Biochemist: The target is acylphosphatase from Glaciihabitans tibetensis, and the binder is a nanobody. Each chain is numbered sequentially as shown.
Target: MAKNPRREETIRVIRKHAVVRGQVQGSGFRYYTQTEAIRRGLRGYVRDSADGSIEVEVEGDDTTVEDLIDWLKVGPTWAKVEKVEVAERLPSGRPGFHIL
Starting binder: QVQLVESGGGLVQAGGSLRLACIASGRTFSSYDMAWFRQAPGKEREFVAAIPKFIDGTYYGESVKGRFTISRDNAKNTVYLQMNRLKPEDTAVYFCAAKDVSGSRSSSYRPESFWGQGTQVTVSS

This is the structural model for those sequences.
């Protein structure tokens, strides 16, 4: 057993597509998501969808991407997140985290 | 408990400015996430802006970014919304909102939003 979590981390880049459902549009969700992603050094985008959901793609270090996905399950204070549907994507390498 | 009172609404011509204020009564203003919402007749309430307690920064709805600025003055228990370059589409009742984010409690605890009665903003063309 090697107890050195800081030393054993291998950078593994993943990309995930998330659909956030609930009372989520109109809550500031997109701007909170961009802020949280940038603070974590993640790339991708967020947008409102016509069906009332919010679409997020997030790319970066696998542990950090999973942490953002966990944050989406709660969302901003004024949102009520009911479900987050997650799918895998291939990394694109595009810089920045954009509101579309 | 907190009570919120909005002021500063009124009639203004398109292109003009208004500054709304929301005064919070209660000793725990600094423990609240503060926000502005608005509601036009026949429409759902819409997020306008937020200034959270625990995250540096401000957040804006897409229809107002670049035109509206939210700020808070903890010494005066007041949150402000500076509204510039107003458009007829900004006509609505504007509500100040607060949610206590100071901590979690038992599973029976359900933090509530507190809302003011609203202040009317009317933007004429």
């Amino acid at each position: 057993m090697a107890k050195n979590p800081r030393r054993e981390e291998t950078i593994r880049v993943i990309r995930k597509h998330a659909v956030v459902r609930g009372q989520v549009q109109g809550s500031g969700f997109r701007y909170y998501t961009q802020t949280e992603a940038i603070r974590r050094g993640l790339r991708g985008y967020v947008r409102d969808s016509a069906d009332g959901s919010i679409e997020v793609e997030v790319e970066g270090d696998d542990t950090t991407v999973e942490d953002l996905i966990d944050w989406l399950k709660v969302g901003p204070t004024w949102a009520k997140v009911e479900k987050v549907e997650v799918a895998e994507r291939l990394p694109s390498g595009r810089p920045g985290f954009h509101i579309l | 408990q907190v009570q919120l009172v909005e002021s500063g609404g009124g009639l203004v011509q398109a292109g003009g400015s208004l500054r709304l204020a929301c005064i919070a009564s209660g000793r725990t203003f600094s423990s609240y996430d503060m926000a502005w919402f608005r509601q036009a007749p026949g429409k759902e309430r819409e997020f306008v802006a937020a200034i959270p307690k625990f995250i540096d920064g401000t957040y804006y709805g897409e229809s107002v970014k670049g035109r509206f600025t939210i700020s808070r003055d903890n010494a005066k228990n007041t949150v402000y919304l500076q509204m510039n370059r107003l458009k007829p589409e900004d006509t609505a009742v504007y509500f100040c909102a607060a949610k206590d984010v100071s901590g979690s409690r038992s599973s029976s605890y359900r933090p509530e939003s507190f809302w003011g009665q609203g202040t009317q903003v009317t933007v004429s063309s």
Every structure and every binding outcome here is a computer prediction, not a measurement. Is the mutant with S31T in CDR1 and I55G in CDR2 predicted to bind the target less well than the starting sequence? I can't say what Ser31 or Ile55 touches, because the starting model has no trustworthy placement on the target.

Structural biologist: No, about as well, by prediction. The working design stays as it is. The mutant has no reliable placement either, so the contacts can't explain the result.

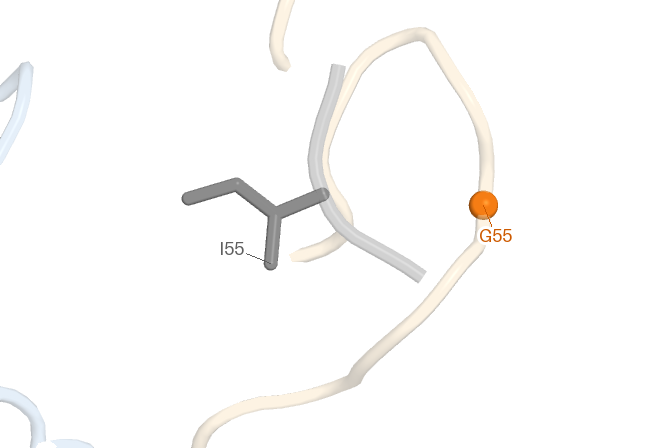
Close-up of I55G, with the old side chain in gray, the new one in orange and the old binder laid onto the new pose; no target residue, which would be blue, is close enough to be drawn. Each close-up shows one of several predicted models, with close polar atoms joined by dashes; the text follows the consensus of the predictions, so the two can differ.

Biochemist: I'm thinking about S113T, late in CDR3. Worth it? Ser113 has no dependable contacts in the model.

Structural biologist: Probably, yes. A gain in binding is predicted, and this mutant becomes the working design. The model now settles on a pose, with Thr113 against the target's Trp78. Threonine keeps serine's hydroxyl and adds a methyl group, which probably suits that large aromatic surface.

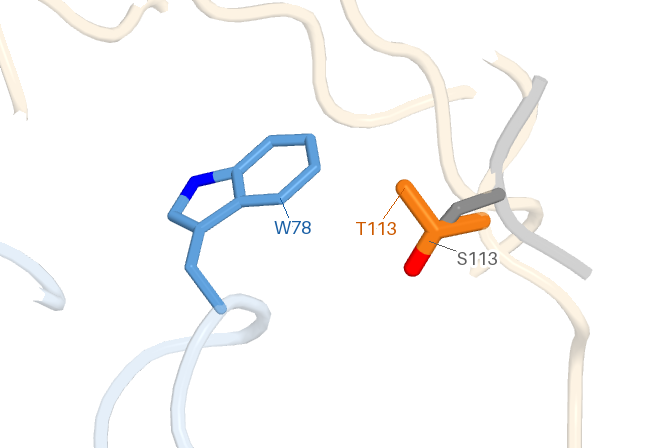
Close-up of S113T beside the target's Trp78.

Biochemist: Is a triple replacement bad news for binding: A50S in CDR2 with A97V and V101Y in CDR3? Ala50 sits against the target's Tyr32, Ala97 against Trp78, and Val101 just reaches Thr77.

Structural biologist: Yes, bad news: predicted binding falls a long way, and the working design is kept. No confident placement survives, so there are no new contacts to read. One possible reason is that valine and tyrosine are bulkier than what they replace, but the three changes can't be separated.

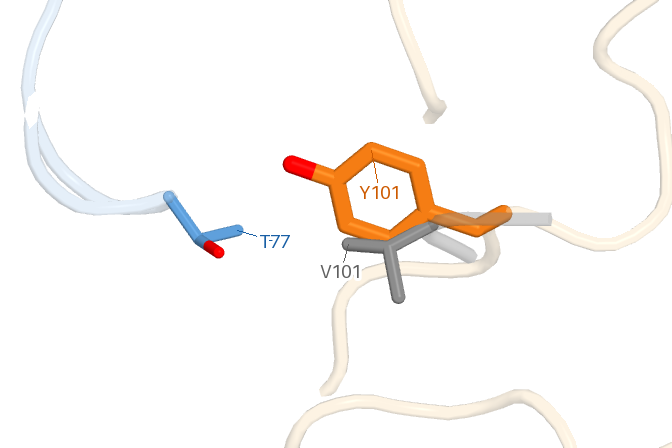
Close-up of V101Y, laid onto the earlier design's pose, with the target's Thr77.

Biochemist: Is a mutant with D33F, A97G and V101N predicted to bind less well than the working design? Asp33, in CDR1, hydrogen-bonds to Thr77 and lies against Thr77 and Trp78. Ala97 and Val101 have the contacts I just described.

Structural biologist: Yes, far less well, by prediction, so nothing carries forward. The pose is lost again. Phenylalanine can't replace aspartate's hydrogen bond, which may matter here, though the other two replacements could share the blame.

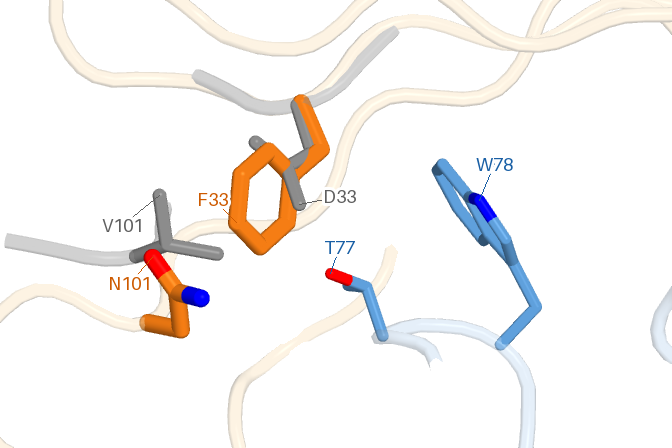
Close-up of D33F and V101N, laid onto the earlier design's pose, with the target's Thr77 and Trp78.

Biochemist: Now three in CDR2: A50D, G57L and Y59R. Worth it? Ala50 meets Tyr32 and Gly57 grazes Arg39. Tyr59 packs against Tyr32 and Thr35 and hydrogen-bonds to Glu36 and Arg39.

Structural biologist: Probably not; binding is predicted to fall sharply, and the working design stands. The model finds no reliable pose. Arg59 brings a positive charge near the target's Arg39 and gives up the aromatic ring, a plausible cost, but the trio can't be untangled.

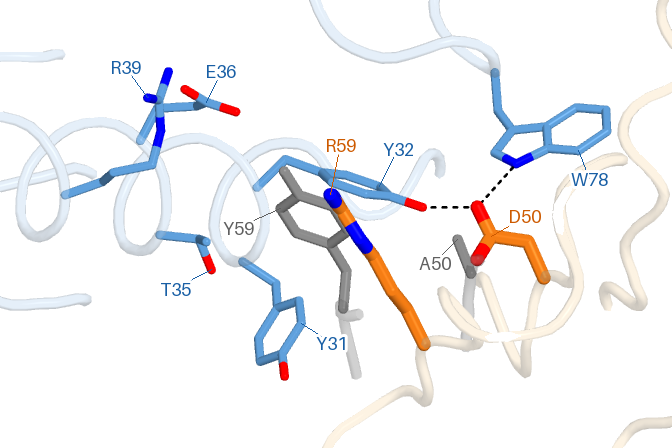
Close-up of Y59R and A50D with the target's Tyr31, Tyr32, Thr35, Glu36, Arg39 and Trp78.

Biochemist: Is A97W with K99T and R105Y, all in CDR3, bad news? Ala97 rests on Trp78. Lys99 packs on Thr77 and Trp78, and its side chain hydrogen-bonds to Thr77's backbone. Arg105 only brushes Val74.

Structural biologist: Yes, very bad news in the predictions, and the working design is unchanged. No placement holds up. Tryptophan is much larger than alanine and may not fit where Ala97 sits, but that is only one of three candidate causes.

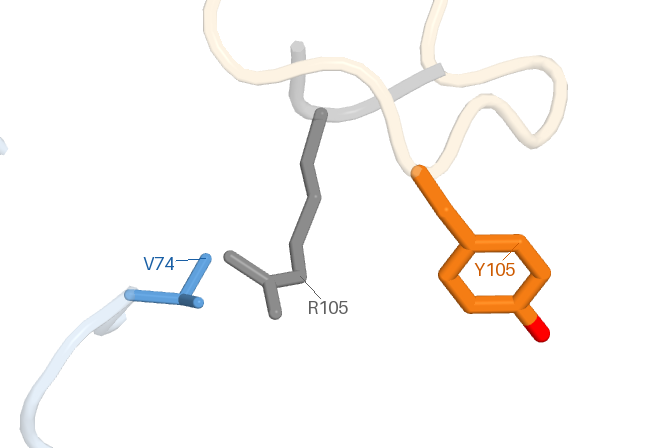
Close-up of R105Y, laid onto the earlier design's pose, with the target's Val74.

Biochemist: Are A50E, Y59M and A98G together predicted to bind less well? Ala50 and Tyr59 have the helix contacts already described, and Ala98 lightly touches Trp78.

Structural biologist: Yes, far less well, as modelled, and the mutant is dropped. Its pose is unreliable. Methionine is greasy but has neither tyrosine's ring nor its hydroxyl, so the links to Glu36 and Arg39 are probably missed. Glu50 may add to the harm.

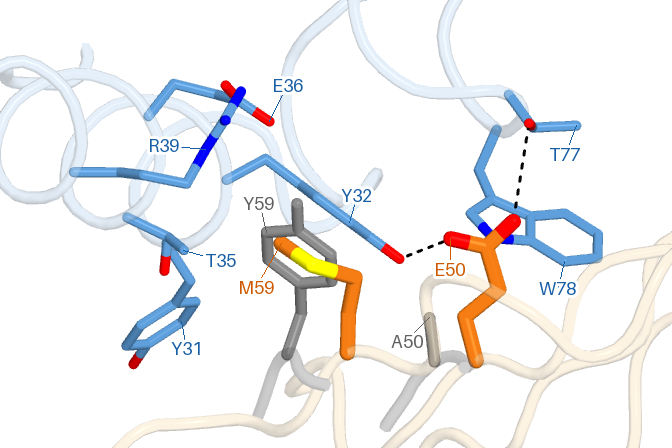
Close-up of Y59M and A50E with the target's Tyr31, Tyr32, Thr35, Glu36, Arg39, Thr77 and Trp78.

Biochemist: What about Y59L with K99V? Worth it? Tyr59 and Lys99 both pack on the target and hydrogen-bond to it, as before.

Structural biologist: Probably not; a plain drop in binding is predicted, and the working design remains. The contacts can't be trusted in this mutant. Neither leucine nor valine can hydrogen-bond through its side chain, which likely accounts for some of the loss.

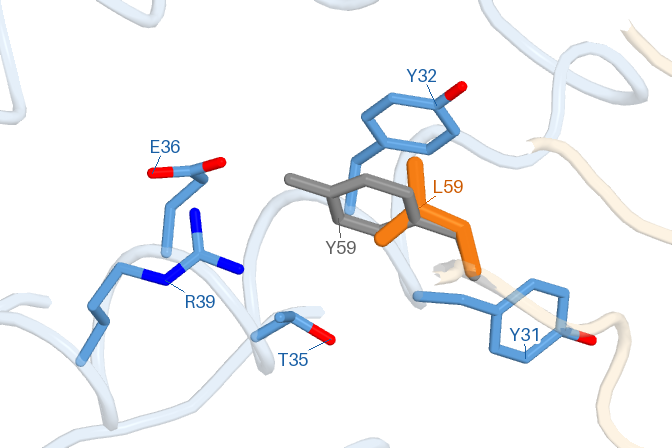
Close-up of Y59L, laid onto the earlier design's pose, with the target's Tyr31, Tyr32, Thr35, Glu36 and Arg39.

Biochemist: Is P52D with G57N, both in CDR2, bad news? Pro52 has no lasting contact with the target, and Gly57 only grazes Arg39.

Structural biologist: No, it's good news: a large gain is predicted, and this pair becomes the working design. Asp52 still touches nothing steadily, while Asn57 now packs against Arg39. A small polar side chain plausibly suits that charged neighbor, but the pair can't be split, so Asn57 can't claim the gain alone.

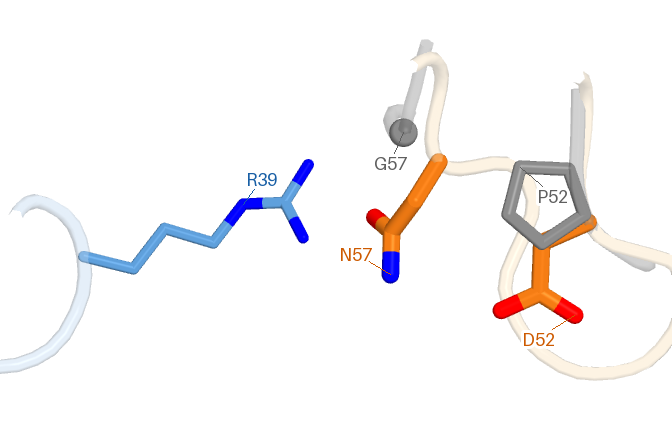
Close-up of G57N and P52D with the target's Arg39.

Biochemist: Is K99I alone predicted to bind less well than the new working design? Lys99 still packs on Thr77 and Trp78 and hydrogen-bonds to Thr77's backbone.

Structural biologist: Yes, far less well, according to the predictions, so Lys99 stays. The pose is no longer dependable. Isoleucine can pack but can't make lysine's hydrogen bond, and in this background that loss is the likely problem.

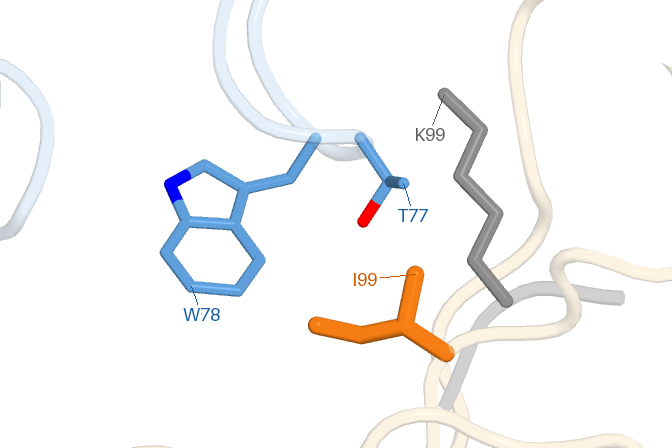
Close-up of K99I with the target's Thr77 and Trp78.

Biochemist: And K99I together with S108G and R110K? Worth it? Ser108 has no steady contact, and Arg110 sits near the target's Lys80, which has the same charge.

Structural biologist: Probably not; a large fall in binding is predicted, and the working design is retained. The model again offers no firm pose. R110K keeps the positive charge, so it wouldn't remove any repulsion from Lys80. Beyond that, the contacts don't explain the result.

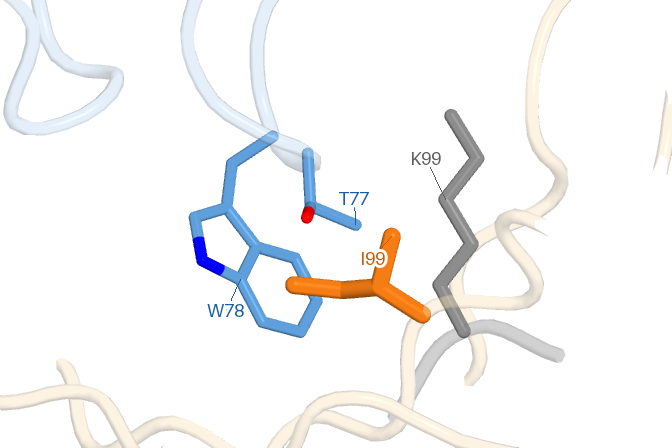
Close-up of K99I, laid onto the earlier design's pose, with the target's Thr77 and Trp78.

Biochemist: Is F54G in CDR2, with S104G and R110K in CDR3, bad news? Phe54 and Ser104 have no steady contacts, and Arg110 is still near Lys80.

Structural biologist: No, good news: binding is predicted to improve, and all three replacements carry forward. The two glycines touch nothing steadily, and Lys110 lightly meets Val74 and Ala79. That is a small change in contacts, too little to explain the gain or to assign it to one replacement.

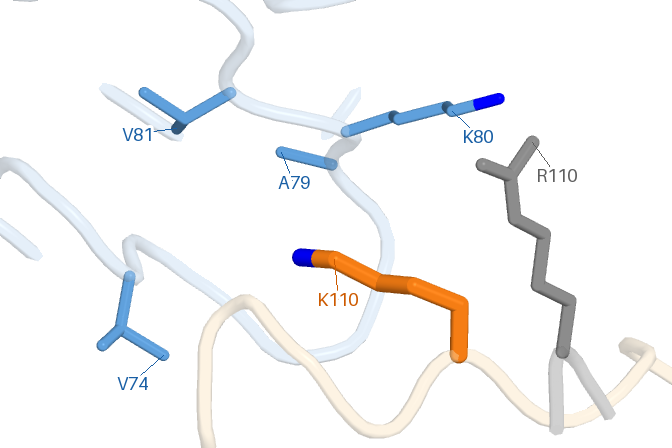
Close-up of R110K with the target's Val74, Ala79, Lys80 and Val81.

Biochemist: On that background, is K99I with S108G predicted to bind less well? Lys99 has its usual packing and hydrogen bond at Thr77 and Trp78, and Ser108 touches nothing steadily.

Structural biologist: No, it's predicted to bind better, and it becomes the working design. Ile99 keeps the packing on Thr77 and Trp78. Gly108 gains a backbone-to-backbone hydrogen bond with Val81. Arg105 now packs on Val74, and its side chain hydrogen-bonds to the backbones of Gly75 and Pro76. These new bonds may make up for the one lost with Lys99. The same two replacements fail alongside R110K when Phe54 and Ser104 are still present, so background seems to matter.

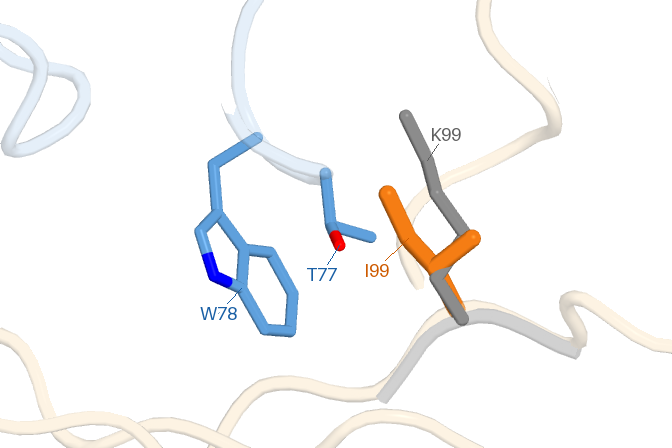
Close-up of K99I with the target's Thr77 and Trp78.

Biochemist: Thinking about I99L with K110E. Worth it? Ile99 packs on Thr77 and Trp78, and Lys110 now lies along Trp78, Ala79 and Lys80.

Structural biologist: Probably not; binding is predicted to drop severely, and the working design holds. Leu99 keeps its packing, but Glu110 keeps only Lys80. Arg105 loses its bond to Pro76's backbone, and Ser107 loses its bonds to the backbones of Lys73 and Val81. Opposite charges at Glu110 and Lys80 evidently don't make up for this in the model, though the cause could lie with either replacement.

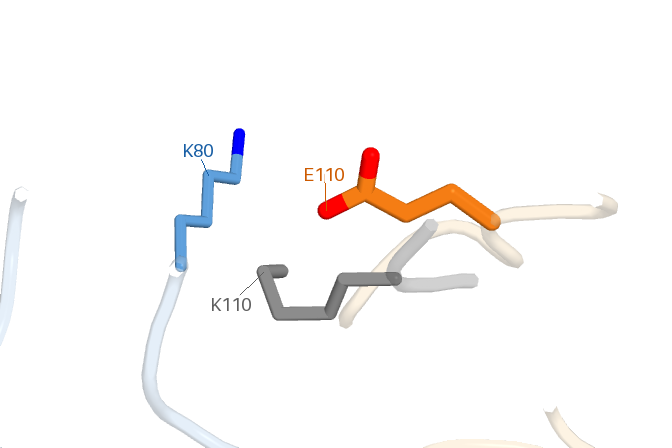
Close-up of K110E, with the old binder laid onto the new pose and the target's Lys80.

Biochemist: Is Y59D with S107K bad news? Tyr59 holds Tyr32, Thr35, Glu36 and Arg39, while Ser107's side chain hydrogen-bonds to the backbones of Lys73 and Val81.

Structural biologist: Yes, bad news, with a large predicted loss, so both old residues stay. No reliable pose remains. Aspartate lacks the aromatic ring, and Lys107 is much bulkier than serine and puts a positive charge near Lys73. Either could be at fault.

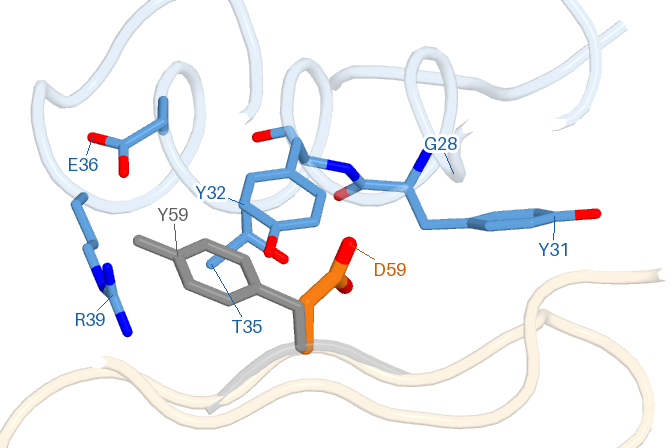
Close-up of Y59D, laid onto the earlier design's pose, with the target's Gly28, Tyr31, Tyr32, Thr35, Glu36 and Arg39.

Biochemist: Is N57W with T58I predicted to bind less well? Asn57 now only skims Arg39, and Thr58 lightly touches Thr35 and Arg39.

Structural biologist: Yes, far less well, in the predictions, and the working design is unchanged. The pose falls apart. Two small polar residues give way to larger, greasier ones beside a charged arginine, a likely mismatch, though the two aren't tested apart.

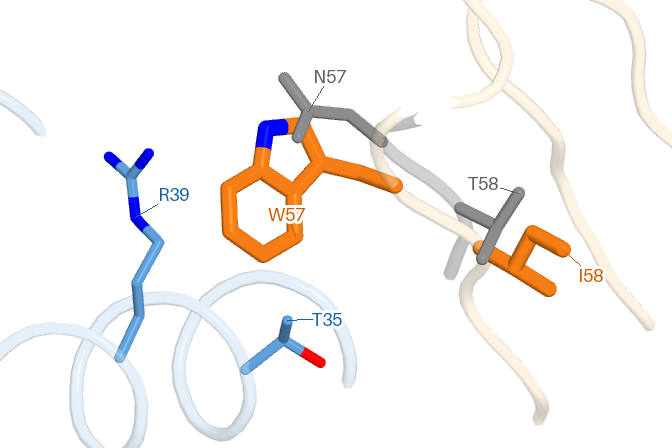
Close-up of N57W and T58I with the target's Thr35 and Arg39.

Biochemist: Which design is best overall, and what does this target want from a binder?

Structural biologist: The best is the mutant that adds K99I and S108G to the earlier gains, predicted to bind far better than the start.
Final binder: QVQLVESGGGLVQAGGSLRLACIASGRTFSSYDMAWFRQAPGKEREFVAAIDKGIDNTYYGESVKGRFTISRDNAKNTVYLQMNRLKPEDTAVYFCAAIDVSGGRSSGYKPETFWGQGTQVTVSS

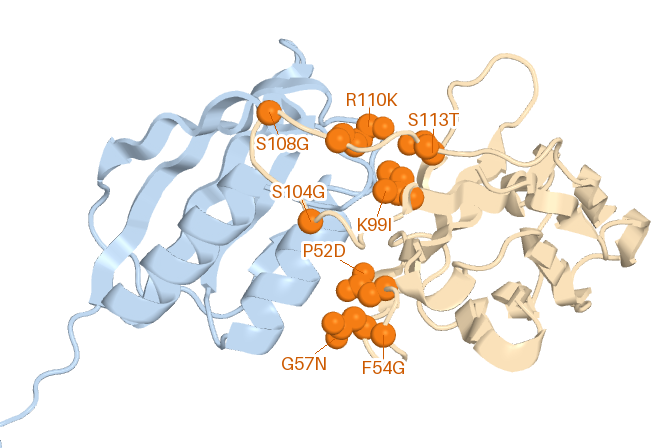
The whole final complex, with the target in pale blue, the binder in pale orange and the side chains that differ from the start as orange spheres.

Structural biologist: The predictions favor a close fit around Trp78: small Ala97, Asp33 with its hydrogen bond to Thr77, and Thr113, the one gain traced to a single replacement. On the helix side, they favor Tyr59, which both packs and hydrogen-bonds. Arginine, methionine, leucine and aspartate all fare worse there, though always alongside other changes. Ala50 looks best left alone, since serine, aspartate and glutamate all appear in losing combinations. Position 57 seems to suit a small polar residue.

Along Lys73 to Val81, they favor Ser107, Gly108 and Arg105 for their hydrogen bonds, and lysine at 110. Glutamate at 110 appears only with I99L, so the doubt there is real. Position 99 depends on its surroundings: isoleucine fails alone but succeeds with Gly108 in the later background.

The main things to avoid are bulk at tight spots, loss of Tyr59, and judging a replacement apart from its background.